# An antibody Fv against an iron-sulfur cluster biosynthesis protein

The target is an iron-sulfur cluster biosynthesis protein from Micrococcales, possibly a single domain of it.

Target sequence: MLTVTENARTAVGTLAEQAGVPAEGGLRIAQSADQPGNFELALVPAPQPEDQVVDEQGQTHVFVDSEAAIALATLELDAQPSTEGPGFVLSPQHD

Starting design: VH: EVQLQQSGPELVKPGASVKVSCKASGYTFTKYRMYWVKQNHGESLEWIAYIRPGNGNEFYNQKFQGKATVTLDKSSSTAFMHLNSLTSEDSAVYYCARKNFGFDFWGQGTLVTVSA VL: QAVVTQESALTTSPGETVTLTCRSSTGAVGDFNFFNWVQEKPDHLFSGLIGVMNNRFPGVPARFSGSLTGDKAVLTITGAQTEDEAIYFCALSLIGDTVFGGGTKLTVL

In silico complex, binder last:
Amino acid sequence: MLTVTENARTAVGTLAEQAGVPAEGGLRIAQSADQPGNFELALVPAPQPEDQVVDEQGQTHVFVDSEAAIALATLELDAQPSTEGPGFVLSPQHD
Amino acid sequence: EVQLQQSGPELVKPGASVKVSCKASGYTFTKYRMYWVKQNHGESLEWIAYIRPGNGNEFYNQKFQGKATVTLDKSSSTAFMHLNSLTSEDSAVYYCARKNFGFDFWGQGTLVTVSA
Amino acid sequence: QAVVTQESALTTSPGETVTLTCRSSTGAVGDFNFFNWVQEKPDHLFSGLIGVMNNRFPGVPARFSGSLTGDKAVLTITGAQTEDEAIYFCALSLIGDTVFGGGTKLTVL
């Protein structure tokens, strides 16, 4: 299952607050339709019916498309600050 | 269908207070922030405050700190805004608006006129 | 503090494509479009058009679209109709703040 760092959790919370995302909404990760090795990030008002919900115990919601969940199973979502807001990074999970 | 129904117009004297209501219907009241917005002199808009109905947390535009107080009643799906110590500068149309990535649904507006 | 600037007025004709712009005084808008768009029709009739991230709200005609071009948020009406005559506000969502533009009066004739 995709894991989410504290930096990424904070970044998602900040983006959701700024965007005015409803209480059940959050960040959704899906595979790109045009480039299957790439992922797309979007803020959504609710998960899709078959989405994996990655963070059940936080106020921050991260959703993963069912197809993308397989590709992301060993990865970690992190965030790094930038001049234009947080940049999200996918990297191998730490042991 | 989503509807936001506001209370009717108010004509009040300087120094008075007014309480505007906004009754929501057609959606789950607790899932969306409710904003209050002031329309100044028929043109500019300013946000006043918002409330998260799920937990009752209130957030204020610093410009309206001490002027406005927002509350809600979950059982009636109604948001309220109280304006105190009214002056002629508070004469405006006030709206409630639901936040969903943007202000998707608005109340019909409540005209507040402060006149000596 | 941020100031959001819009054209004060624009005139178009039925069937024409018209663009309304929205710009923050703080410059660049970044990779995410945090502007949203609201329509005011006569008698203070407000409704949302486009949410942040260019989300068109349900029931809004497909001729309305939002985009981010350089330092400007853009509302495009592809094939304007007479009922699109209205005042259009954009709003910039910031951390702990929301800043409305002054509104653009669109005339369609």

Nothing here has been made or tested, and all structures and binding effects are predictions. Numbering runs sequentially along each chain, following no antibody scheme.

The starting design sits on a target helix (T14 to A19), the loop after it (G20 to E24) and a neighboring strand. Heavy-chain R33, Y50 and R52 surround E17, while F101 lies against V21, P22 and L43 to P45. Light-chain F34, S93 and I95 cover the helix around Q18. Each mutant is built on and compared with the template, the best design so far.

## The helix and its flanks

Problem: Light-chain F34 rests on the target's L15, Q18 and A19, and S93 hydrogen-bonds to Q18. What does F34P+S93F do?

Solution: It is predicted to bind far worse, and the model cannot place it reliably. Losing a ring against the helix or crowding Q18 could each be responsible.

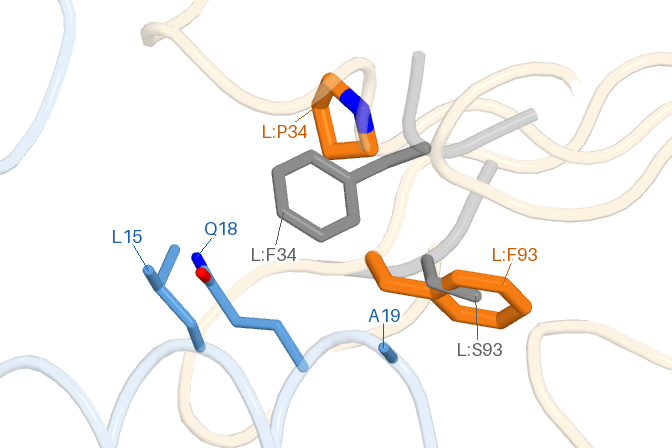
Light-chain F34P+S93F beside target L15, Q18 and A19, with old side chains gray, new ones orange and target residues blue. These views use one predicted model apiece and draw its polar contacts as dashes; some don't hold up in repeat predictions, and the text doesn't count them.

Problem: Heavy-chain Y32 leans on target P22. What if heavy-chain Y32S joins light-chain F34Y, on the helix?

Solution: This mutant is much less likely to bind, by the model, and its position is uncertain. Serine may leave P22 uncovered, or the added hydroxyl may suit a nonpolar spot poorly.

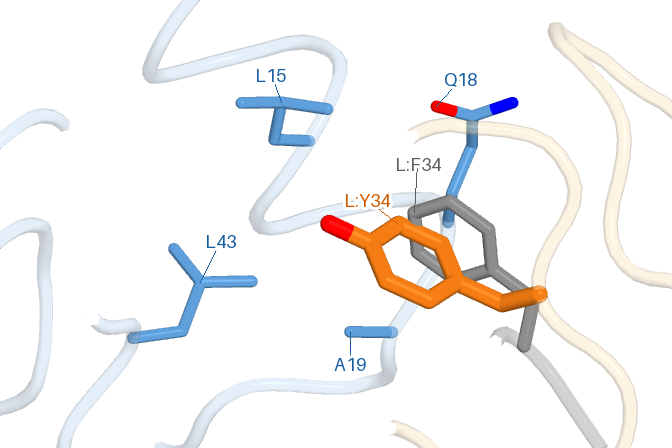
Light-chain F34Y with target L15, Q18, A19 and L43.

Problem: Light-chain G30 only grazes target E84. How does G30M fare?

Solution: Predicted binding is about the same. Methionine merely brushes Q18, suggesting an exposed position with room to spare.

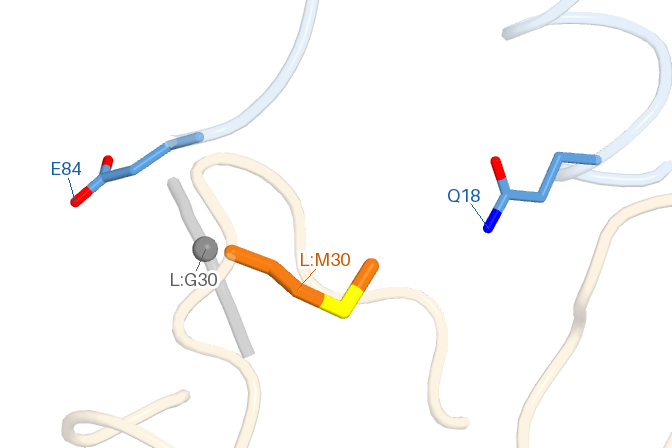
Light-chain G30M with target Q18 and E84.

## The heavy-chain CDR3 and the target loop

Problem: Heavy-chain K99 lies against target G20. What follows from K99Y?

Solution: The change is predicted to destabilize the complex, and no dependable pose emerges. A rigid ring probably fits poorly where flexible lysine approaches the target's backbone.

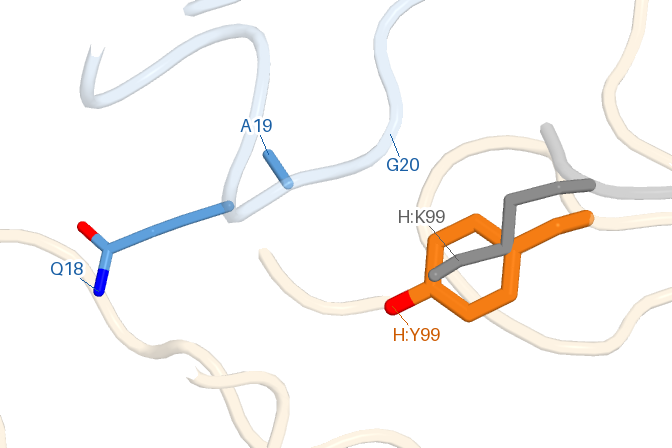
Heavy-chain K99Y with target Q18, A19 and G20.

Problem: Heavy-chain F101 makes a backbone hydrogen bond with target G20 and covers V21, P22 and L43 to P45. What about K99Q+F101Y, which also alters the lysine against G20?

Solution: The mutant is predicted to bind far worse, with no settled placement. Removing lysine's charge or bringing a hydroxyl to a nonpolar patch could explain it.

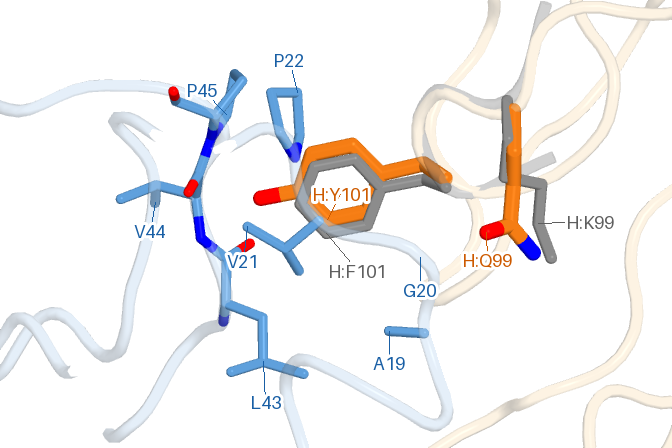
Heavy-chain K99Q+F101Y with target A19 to P22 and L43 to P45.

Problem: Heavy-chain Y32 and F101 both touch target P22. What happens with Y32H+F101H?

Solution: By the model, binding becomes much less likely, and the pose is unreliable. Histidine may be too polar for this surface, though neither change is isolated.

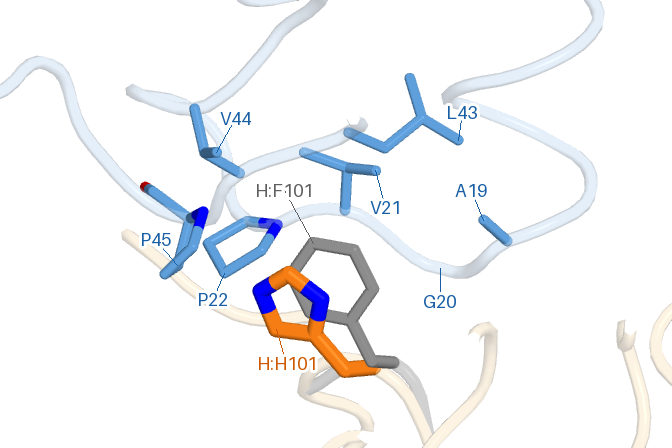
Heavy-chain F101H, laid onto the template's pose, with target A19 to P22 and L43 to P45.

## The rim and the center

Problem: Light-chain V29 has no consistent contact with the target. Does V29G matter?

Solution: It is predicted to bind better and becomes the template. Glycine scarcely reaches target E84, so contacts do not explain the gain. Its flexibility may let the light-chain CDR1 settle differently.

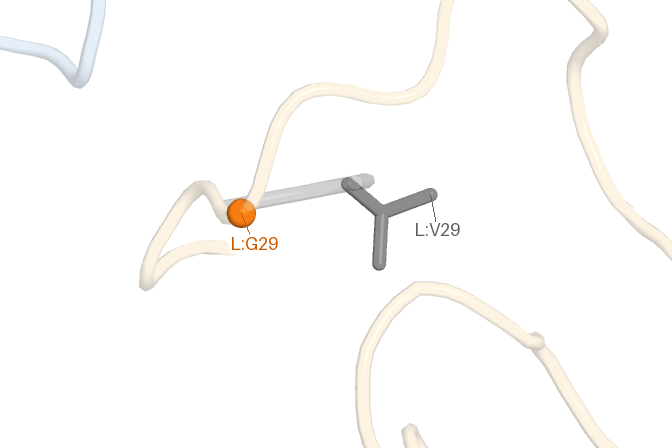
Light-chain V29G, with the old binder laid onto the new pose and no target residue close enough to draw.

Problem: Heavy-chain R33 forms a salt bridge with target E17, hydrogen-bonds to its backbone and touches G20, while N100 skims G20, P22 and P45. What does R33S+N100Y do?

Solution: The pair is predicted to bind worse. Y100 settles on P22 and P45, and heavy-chain K99 and F101 gain hydrogen bonds to the target's backbone, but S33 loses its hold. Serine is probably too short to reach E17.

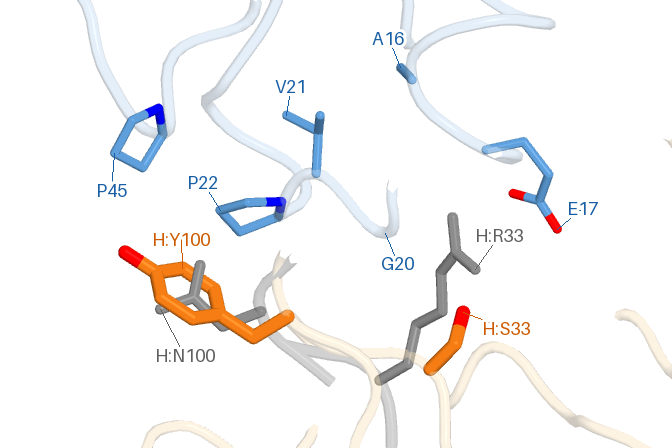
Heavy-chain R33S+N100Y with target A16, E17, G20 to P22 and P45.

Problem: Heavy-chain G102 just reaches target A19, and light-chain S93 hydrogen-bonds to Q18. How does G102D+S93G compare?

Solution: Strong destabilization is predicted, with no trustworthy pose. Aspartate may force a charge into a tight space, or glycine may loosen the loop beside Q18.

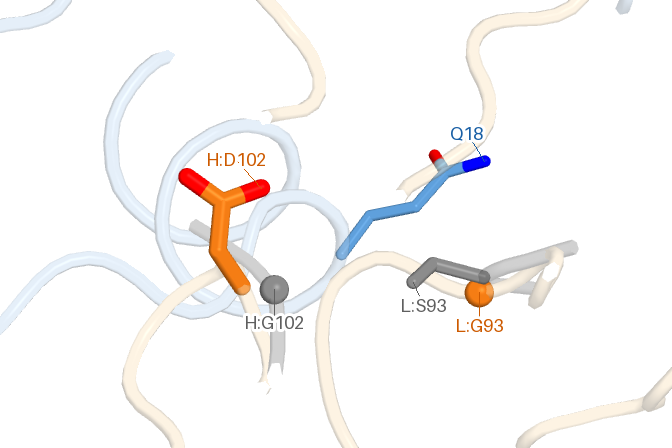
Heavy-chain G102D and light-chain S93G, laid onto the template's pose, with target Q18.

Problem: Heavy-chain F101 covers the target's loop and strand, and light-chain F34 its helix. What comes of F101W+F34L?

Solution: This mutant is predicted to bind far worse and cannot be placed with confidence. Both side chains stay hydrophobic, so shape probably matters: tryptophan may be too large, or leucine too small.

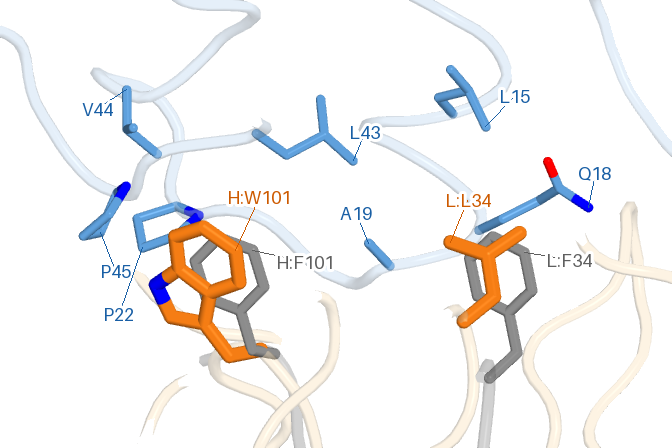
Heavy-chain F101W and light-chain F34L with target L15, Q18, A19, P22 and L43 to P45.

Problem: Heavy-chain R52 makes a salt bridge with target E17, and N100 lightly touches G20, P22 and P45. What is the effect of R52H+N100W?

Solution: Binding is far less likely, by the model, and the pose is undetermined. Histidine gives up a dependable positive charge and tryptophan may crowd the loop, but this pair alone cannot separate those effects.

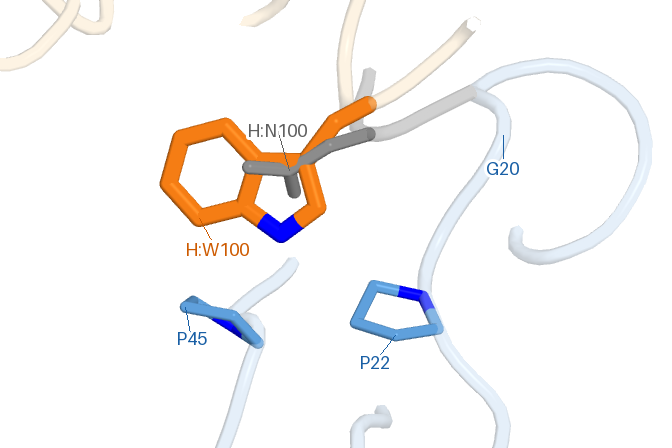
Heavy-chain N100W with target G20, P22 and P45.

## The acidic residues and the hydrophobic patches

Problem: Heavy-chain K31 forms a salt bridge with target E24 and a backbone hydrogen bond with A23. Light-chain M53 now only brushes L43. What does K31S+M53E do?

Solution: It is predicted to stabilize the complex and becomes the template. S31 keeps the A23 bond and hydrogen-bonds to E24, while E53 makes no lasting contact. Light-chain F32 now meets L43, and heavy-chain R33 lies less snugly on E17. The E24 salt bridge seems dispensable, though neither change can take sole credit.

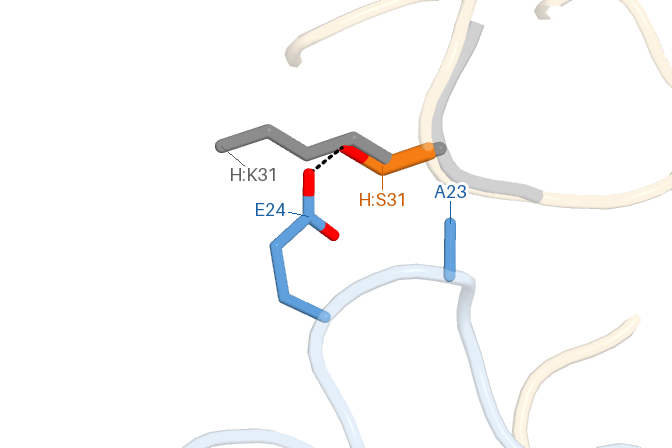
Heavy-chain K31S with target A23 and E24.

Problem: Heavy-chain R33 still pairs with target E17, and F101 still spans V21, P22 and L43 to P45. What about R33Q+F101L?

Solution: The mutant is predicted to bind better and is carried forward. Q33 hydrogen-bonds to both the side chain and backbone of E17. L101 gives up P22, keeps the other contacts and adds a backbone bond to A19.

Elsewhere, heavy-chain R52 reaches the backbone of V21 and light-chain F32 gains L15 and L27. Light-chain V52 leaves A19, and D31 no longer sits near the like-charged E84. Compact leucine may allow closer seating, while glutamine supplies the reach serine lacked, but their shares are unknown.

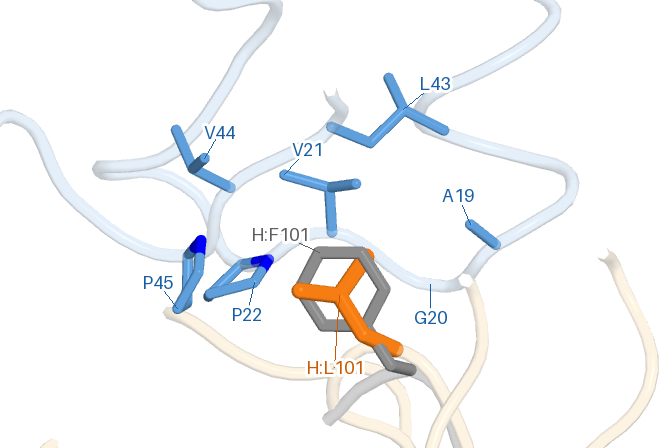
Heavy-chain F101L with target A19 to P22 and L43 to P45.

Problem: Heavy-chain S31 at this point holds only the backbone bond to target A23. Light-chain F32 nestles among L15, L27, L41, A42, L43 and F88. How does S31F+F32I fare?

Solution: A large loss of binding is predicted. F31 adds contact with A23 and E24, and heavy-chain R52 presses on E17, but I32 retains only L15 and L43, and light-chain I95 slips off Q18. An underfilled hydrophobic pocket is the likelier cause, although F31 may contribute.

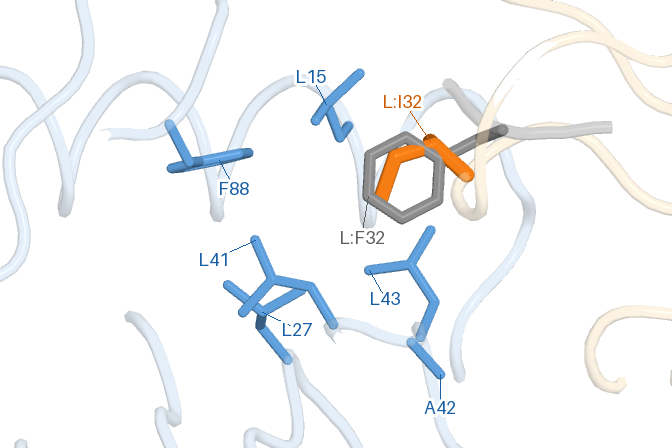
Light-chain F32I with target L15, L27, L41 to L43 and F88.

Problem: Heavy-chain R52 bridges target E17 and the backbone of V21, while light-chain G30 grazes E84. What does R52H+G30A do?

Solution: By the model, it is about as likely to bind, and the template stays. H52 hydrogen-bonds to E17, A30 rests on E84, and light-chain V52 regains A19. A neutral partner for E17 seems adequate here, which points to N100W in the earlier R52H mutant, though the template has since changed.

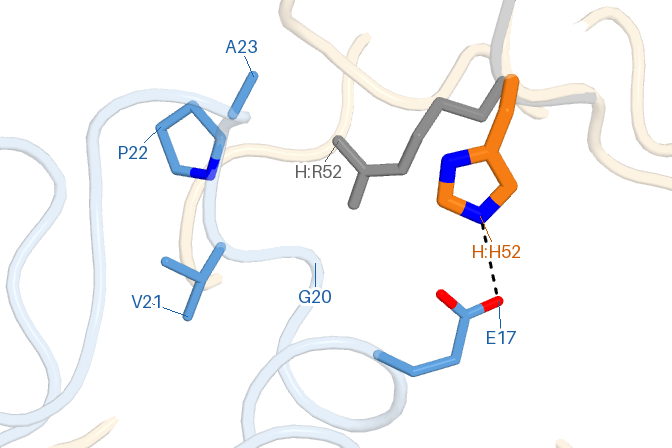
Heavy-chain R52H with target E17 and G20 to A23.

Problem: Heavy-chain S31 bonds to the backbone of target A23, and light-chain I95 lies on T14 and Q18. What follows from S31N+I95A?

Solution: Predicted stability is essentially unchanged, so the template is kept. N31 preserves the bond and leans on A23, while A95 hardly reaches Q18. Light-chain V52 regains A19, and heavy-chain R52 lets go of V21. These contacts may be minor, or gains and losses may cancel.

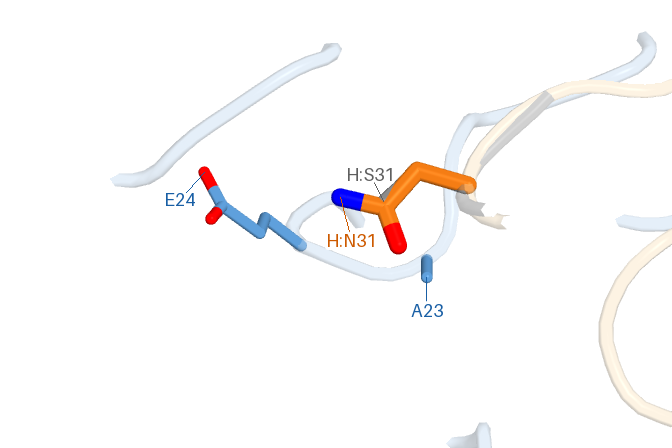
Heavy-chain S31N with target A23 and E24.

## The whole interface

The best design carries heavy-chain K31S+R33Q+F101L and light-chain V29G+M53E. It is predicted to bind far better than the start, with a confidently modelled interface.

Final design: VH: EVQLQQSGPELVKPGASVKVSCKASGYTFTSYQMYWVKQNHGESLEWIAYIRPGNGNEFYNQKFQGKATVTLDKSSSTAFMHLNSLTSEDSAVYYCARKNLGFDFWGQGTLVTVSA VL: QAVVTQESALTTSPGETVTLTCRSSTGAGGDFNFFNWVQEKPDHLFSGLIGVENNRFPGVPARFSGSLTGDKAVLTITGAQTEDEAIYFCALSLIGDTVFGGGTKLTVL

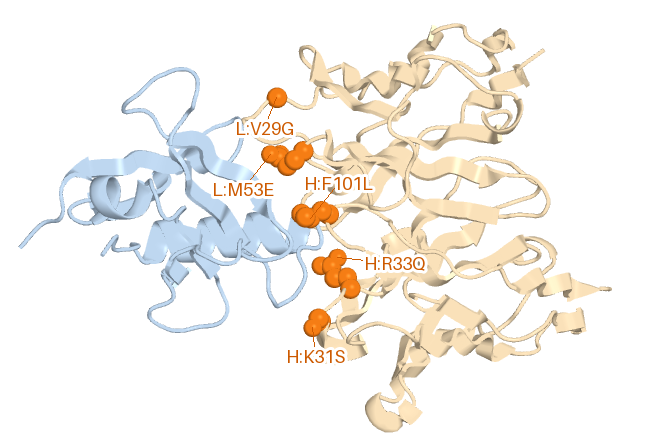
The final complex, with the target pale blue, the binder pale orange and side chains that differ from the start as orange spheres.

The predictions favor closely fitted hydrophobic side chains at the center: phenylalanine at light-chain 32 in the pocket around target L27 and F88, phenylalanine at light-chain 34 against the helix, and leucine at heavy-chain 101 on V21 and L43 to P45.

Around these, they favor hydrogen bonds, with salt bridges apparently optional. Heavy-chain Q33, Y50 and R52 hold E17, while heavy-chain K99 and light-chain S93 engage Q18. Heavy-chain Y32 covers P22, and a small polar residue at heavy-chain 31 suits the backbone pairing with A23. At the rim, light-chain 29 prefers glycine to valine, and position 30 is tolerant.

The model argues against tyrosine at heavy-chain 99. On the weaker evidence of paired changes, it also disfavors polar or larger rings at heavy-chain 101, bulky rings at 100, a very short side chain at 33, and replacing light-chain F32, F34 or S93.